Client: The site on this bacterial GIY-YIG domain-containing protein mixes aromatic and aliphatic side chains with several acidic ones. How does a nanobody cover the greasy parts without stranding the charges?

The target sequence: MQNREYYLYITMNWYRTVIYVGVTGNLDVRMAQHKSREVNGFTSKYFIDRLVYYETFQYVYDAIEREKQIKRWSRSKKLNLIKTINPKLEDLSTPSR

The starting nanobody: QVQLVESGGGLVQPGGSLRLSCVASGFTGAFISSNWFRQAPGKEREFVAGVNLIAGIKYYADSVKGRFTVSRDDAKNTVYLQMNSLKPEDTGVYYCKRHDIRYRRSLWGQGTQVTVSS

Folding the sequences together gives this model.
Amino acid sequence: MQNREYYLYITMNWYRTVIYVGVTGNLDVRMAQHKSREVNGFTSKYFIDRLVYYETFQYVYDAIEREKQIKRWSRSKKLNLIKTINPKLEDLSTPSR
Amino acid sequence: QVQLVESGGGLVQPGGSLRLSCVASGFTGAFISSNWFRQAPGKEREFVAGVNLIAGIKYYADSVKGRFTVSRDDAKNTVYLQMNSLKPEDTGVYYCKRHDIRYRRSLWGQGTQVTVSS
């Protein structure tokens, strides 16, 4: 029994000043790619690689439509959504044990 | 242990209605989605309907739009699937699947049989 899952995800940079909204079919691989980049320490603070929110979908077109919807939102509206599950904007890319 | 238990299946005539329940027990984590799937004999499991438990957004497969409705009762840790205007093509085992954000994994129930036959 195999189900393909798609993810709407939101990442932020170190300072939490930039928000990126994206879609992927493999969230773990996508986040590992972001975390494996090597940059001088100063410039690494500009990478938008802290996963702060995600949603799951069975169809990619639903994830894409959700992405479009969220991208039209103001910064405050995006933050309000994120903070319903992650009020401290912590990086969720490390799995809980 | 966290368990998902579906109930409410049965035998019904075409045009009839059933309400399925998915109850989560033994749970202390945070579900972000609850989805219904079905599987007819000889066919692959297919998505039916679901809800984003954070944003409240509901999704439906084209084959059930306008006939099925997802709802929830958070106090009872329960998600419902109201199935109206049932057709023989709706026959199958209905499964509940929920995603737990803390463990980044999905859990499945054992299923409940729905049979639509005259």

Consultant: We can compare variants one by one with the running best. Every structure here is computed, and every binding outcome is inferred from those models, without measurement. Numbering is sequential along each chain, rather than by an antibody scheme.

Client: What does N52D do in CDR2?

Consultant: It brings a large predicted loss. The binder's Asn52 hydrogen-bonds to and rests against target Glu55, whereas the variant has no reliable binding mode. Aspartate would put one negative charge beside another, a likely cause.

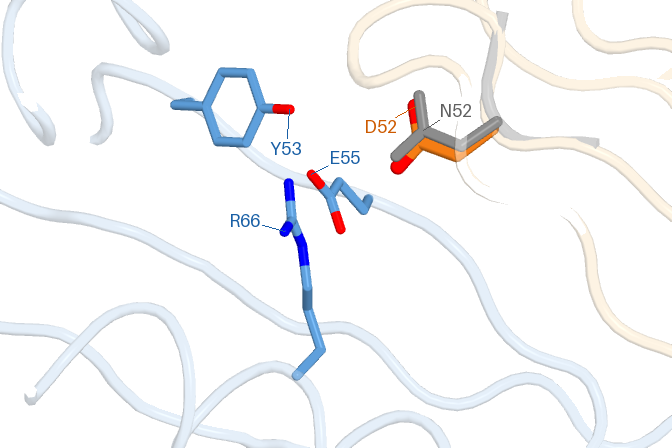
N52D overlaid on the earlier design's pose near target Tyr53, Glu55 and Arg66, with the old side chain gray, the new one orange and target residues blue. In every panel, a dashed line is a polar contact in that particular model; some don't hold up in repeat predictions, and the text doesn't count them.

Client: And Y103K, in CDR3?

Consultant: Predicted binding is greatly improved, making this the running best. Tyr103 only grazes target Ser96, and lysine merely brushes Pro95, Ser96 and Arg97. The benefit seems indirect: the binder's neighboring Arg102 gains a salt bridge to target Glu90, a hydrogen bond to the Ile85 backbone and packing against Leu92.

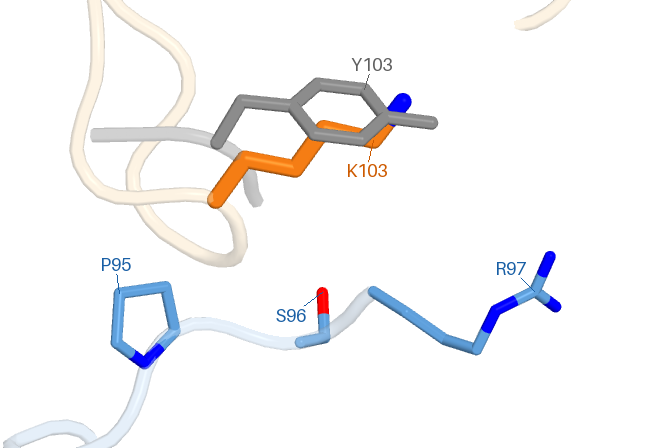
Y103K beside target Pro95, Ser96 and Arg97.

Client: What about H99L in the same loop?

Consultant: That is expected to reduce affinity sharply. His99 hydrogen-bonds to target Tyr54 and lies against both it and Thr56. Leucine cannot make that bond, which may be why no convincing complex emerges.

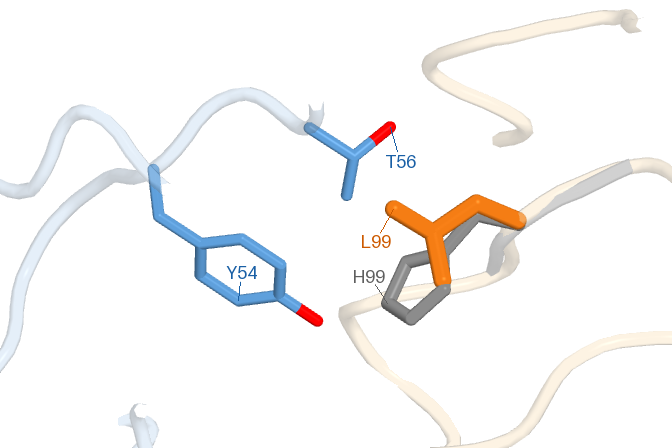
H99L overlaid on the earlier design's pose, with target Tyr54 and Thr56.

Client: How do Y59R in CDR2 and R102L in CDR3 fare together?

Consultant: Predicted binding is essentially unchanged, and neither is kept. The binder's Tyr59 contacts target Phe57 and Asp62; arginine instead forms a salt bridge with Asp62 and leans on the target's own Tyr59. Leu102 gives up arginine's contacts, including backbone bonds to target Ser96, and just skims Ile85. With new packing nearby on target Glu55 and Phe57, gains may offset losses, but the mutations cannot be separated.

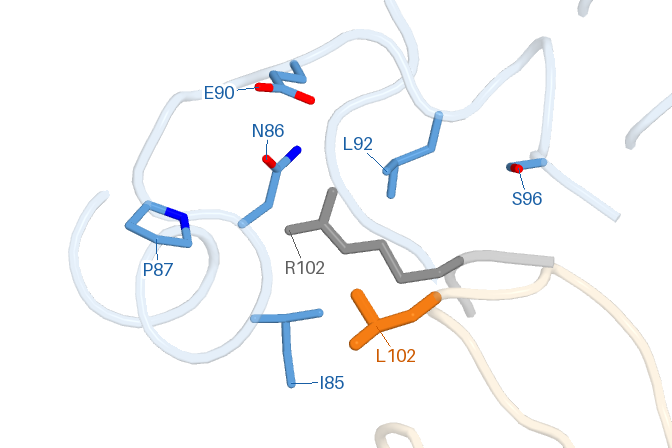
R102L with target Ile85, Glu90, Leu92 and Ser96.

Client: What happens with R104D in CDR3?

Consultant: A large predicted loss follows. Arg104 pairs with target Asp28, hydrogen-bonds to the Ser93 backbone and packs against Tyr54, Ser93 and Pro95. The variant finds no dependable pose, plausibly because the short aspartate loses that reach and repels Asp28.

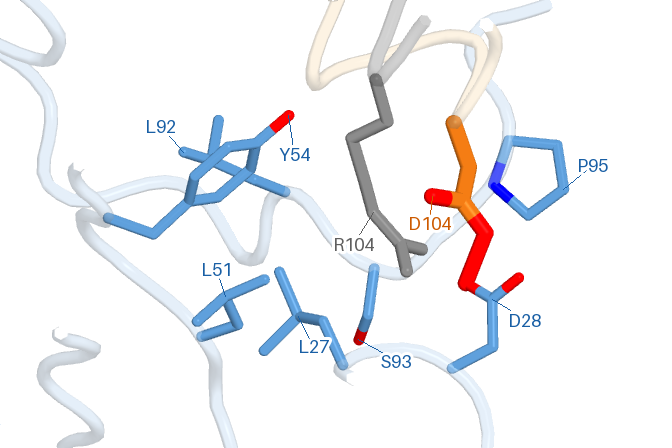
R104D with target Asp28, Tyr54, Ser93 and Pro95.

Client: And R104F?

Consultant: Predicted binding is greatly reduced. Phenylalanine sits against target Leu27, Asp28, Leu51 and Tyr54, but the salt bridge and Ser93 bond vanish, as do the bonds from the binder's Arg102 to Ser96. Nonpolar packing apparently cannot replace those polar links.

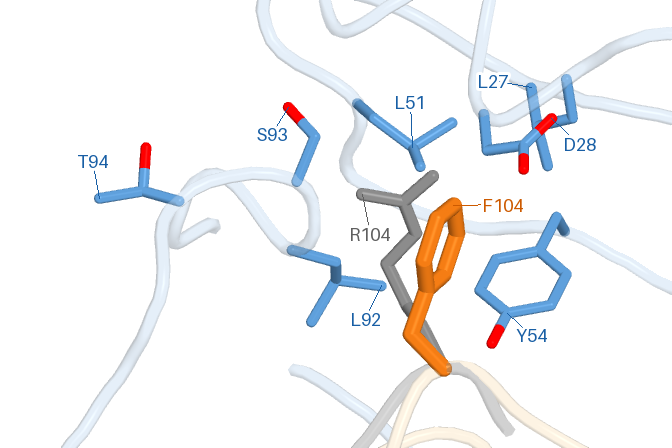
R104F with target Leu27, Asp28, Leu51 and Tyr54.

Client: What of N35G in CDR1 with D100H in CDR3?

Consultant: The pair is expected to reduce affinity. Asn35 lightly touches target Gln58, and glycine makes no lasting contact; position 100 only grazes target Tyr54 either way. The binder's Tyr59 and Arg102 lose packing on Asp62 and Leu92, respectively. The mutated residues' own contacts explain little, and neither can be singled out.

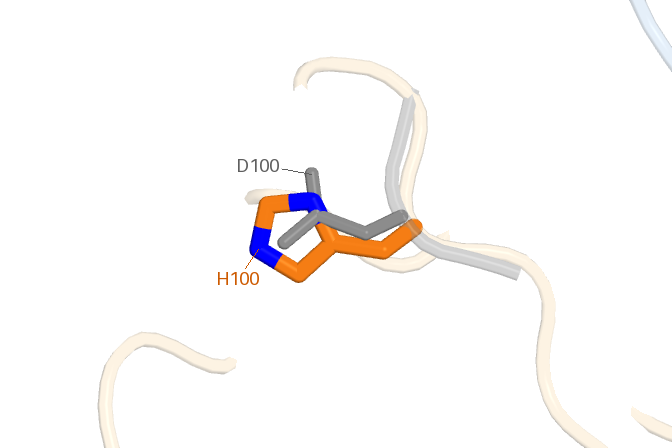
D100H, with no target residue near enough to be drawn.

Client: How does R102A compare?

Consultant: It gives a large predicted loss. Alanine retains a backbone-to-backbone bond with target Ser96 but abandons Ile85, Glu90 and Leu92. Arginine's side chain evidently contributes, although the earlier leucine variant suggests its loss can be tolerated with a different replacement or a change elsewhere.

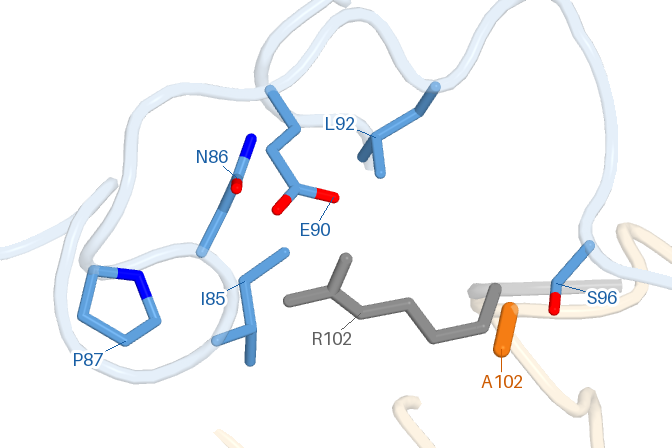
R102A with target Ile85, Glu90, Leu92 and Ser96.

Client: What does H99Y do?

Consultant: Predicted binding is sharply reduced. Histidine's contacts with target Tyr54 and Thr56 give way to a model without a trustworthy pose. Tyrosine can hydrogen-bond but is longer, so together with the leucine result, this suggests that both size and polar geometry matter.

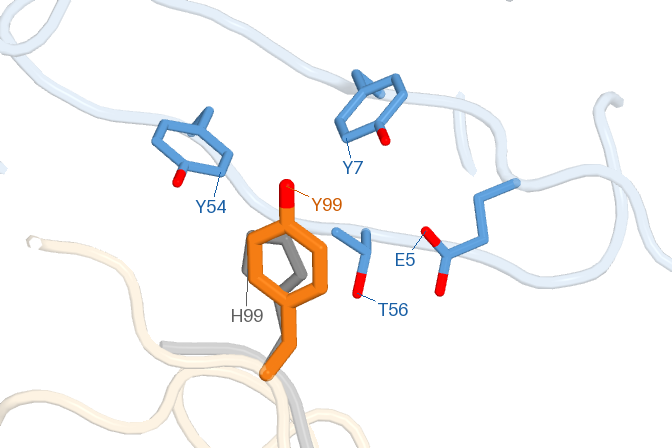
H99Y with target Glu5, Tyr7, Tyr54 and Thr56.

Client: And K97W, at the base of CDR3?

Consultant: Affinity is expected to fall steeply. Lys97 forms a salt bridge with target Glu5, while tryptophan only rests against it. Other packing contacts come and go, but leaving that carboxylate without its positive partner is a likely cost.

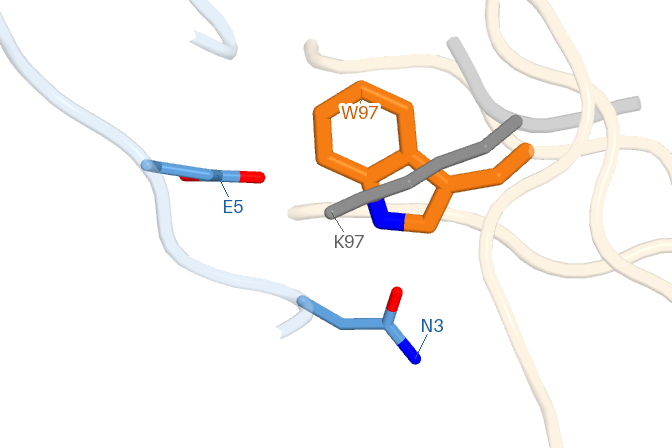
K97W beside target Asn3 and Glu5.

Client: What about I101S with R102I in CDR3?

Consultant: Together they produce a large predicted loss. Serine keeps Ile101's backbone bond and packing with target Tyr54 but no longer reaches Ile85 or Leu92. Ile102 only brushes those two and Ser96, without arginine's salt bridge or hydrogen bonds. Both withdraw from the same patch, so either could be responsible.

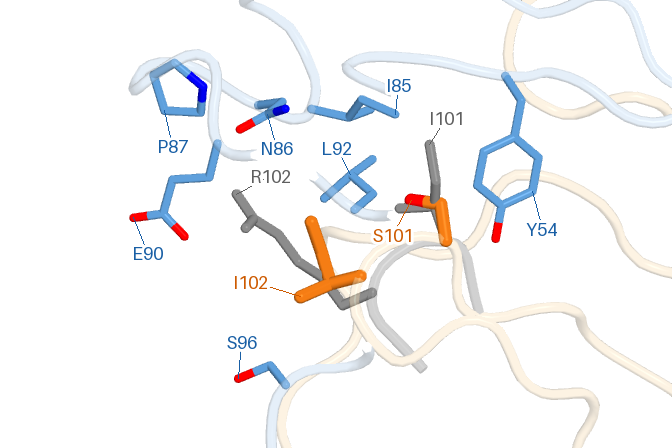
I101S and R102I with target Tyr54, Ile85, Glu90 and Leu92.

Client: How does K103P fare?

Consultant: Predicted binding is reduced. Proline packs against target Ser96, which lysine only grazes, yet the binder's Ile101 loses its backbone bond to Tyr54, and Arg102 loses its Leu92 packing and one Ser96 bond. Proline's constrained backbone may distort the loop; position 103 again seems to act through its neighbors.

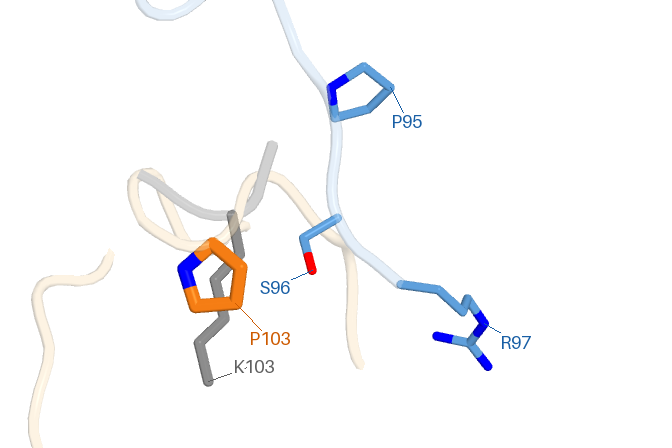
K103P beside target Pro95, Ser96 and Arg97.

Client: What about S33L in CDR1?

Consultant: The result is a large predicted loss. Ser33 hydrogen-bonds to target Thr56, and with leucine no credible binding mode appears. Removing the hydroxyl and adding bulk could both contribute.

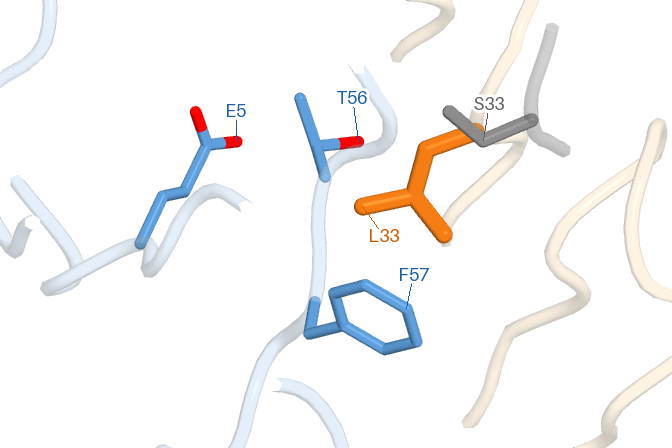
S33L with target Glu5, Thr56 and Phe57.

Client: And S33T together with R104K?

Consultant: This variant is expected to reduce affinity. Threonine preserves the bond to target Thr56. Lysine holds on to Asp28 and Tyr54 but lets go of Ser93 and Pro95, and the binder's Arg102 loses its Ser96 bonds. That hints that arginine offers more than charge, though neither mutation is tested alone.

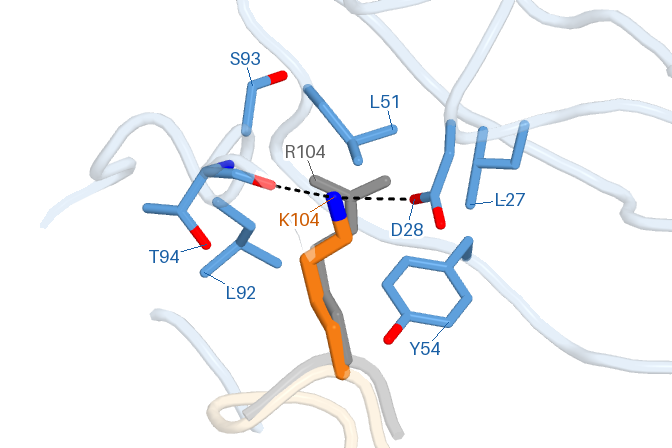
R104K with target Asp28, Tyr54 and Ser93.

Client: What does Y59W do in CDR2?

Consultant: It gives a predicted gain and becomes the running best, keeping Y103K. Where tyrosine contacts target Phe57 and Asp62, tryptophan spreads across Phe57, Gln58 and Tyr59. The binder's Ile32 and Ile54 also gain packing on Glu55, and Ala55 on Arg66, though framework Phe37 leaves Gln58. The broader ring probably suits this aromatic stretch.

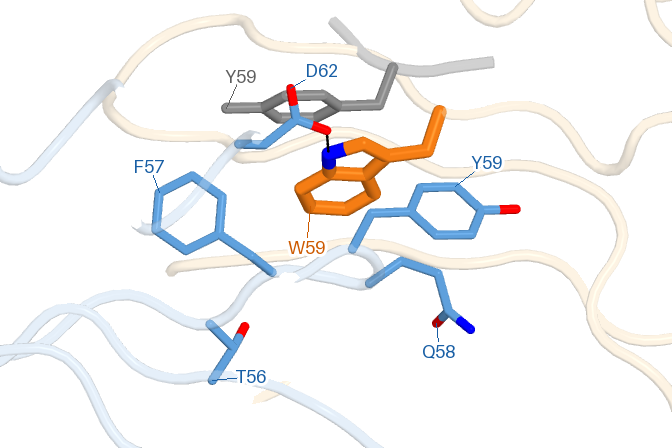
Y59W with target Phe57, Gln58, Tyr59 and Asp62.

Client: What about I101F with S106N in CDR3?

Consultant: Predicted binding is improved, and both are carried forward. Phenylalanine keeps isoleucine's contacts with target Tyr54, Ile85 and Leu92 and adds Tyr53 and Asn86. Ser106 has no stable contact in the running best, whereas asparagine hydrogen-bonds to target Glu5. The binder's Arg104 also gains packing on Leu27 and Leu51. Fuller coverage and the added bond may both help, but their shares are unknown.

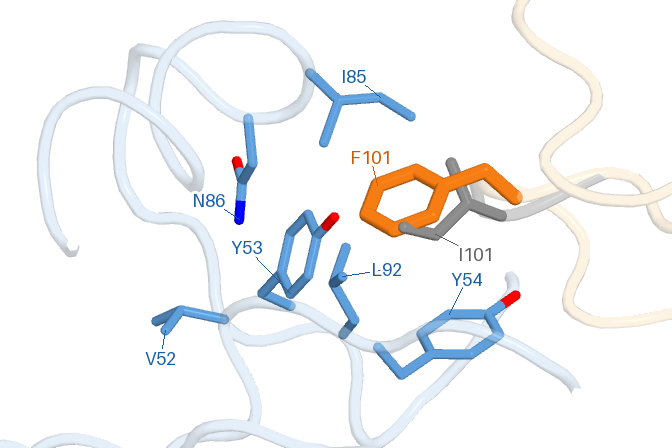
I101F with target Tyr53, Tyr54, Ile85, Asn86 and Leu92.

Client: Which design is best overall?

Consultant: The one carrying Y59W, I101F, Y103K and S106N. It shows a large predicted gain over the start, with a confidently modelled interface.

Its sequence: QVQLVESGGGLVQPGGSLRLSCVASGFTGAFISSNWFRQAPGKEREFVAGVNLIAGIKWYADSVKGRFTVSRDDAKNTVYLQMNSLKPEDTGVYYCKRHDFRKRRNLWGQGTQVTVSS

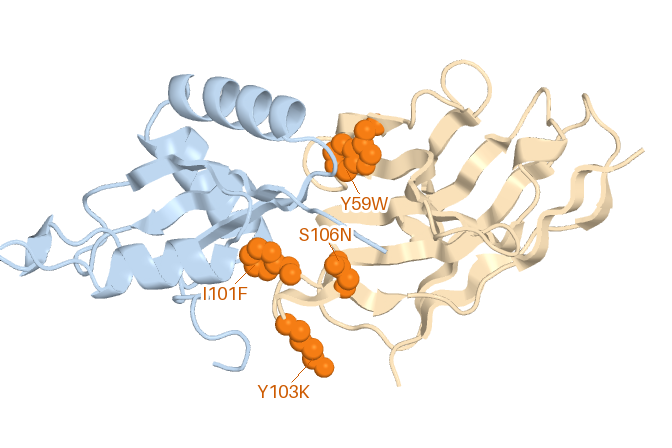
The final complex, with the target pale blue, the binder pale orange and side chains that differ from the start as orange spheres.

Client: So what does this target want from a binder?

Consultant: The predictions favor positive side chains facing its acids: the binder's Lys97 at target Glu5, Arg104 at Asp28 and, less strictly, Arg102 at Glu90. Along the target's central strand they favor compact hydrogen-bonding partners: Ser33 for Thr56, Asn52 for Glu55 and His99 for Tyr54.

Larger rings look best at binder position 59, over target Phe57 to Tyr59, and perhaps at 101, between target Tyr54, Ile85 and Leu92, though Phe101 is seen only together with Asn106. At binder position 103, lysine is preferred to tyrosine or proline, apparently for how it lets the loop settle.

The models argue against placing acids opposite target Glu55 or Asp28, trimming the binder's Arg102 to alanine, or trading the polar links at 33, 97, 99 and 104 for hydrophobic bulk.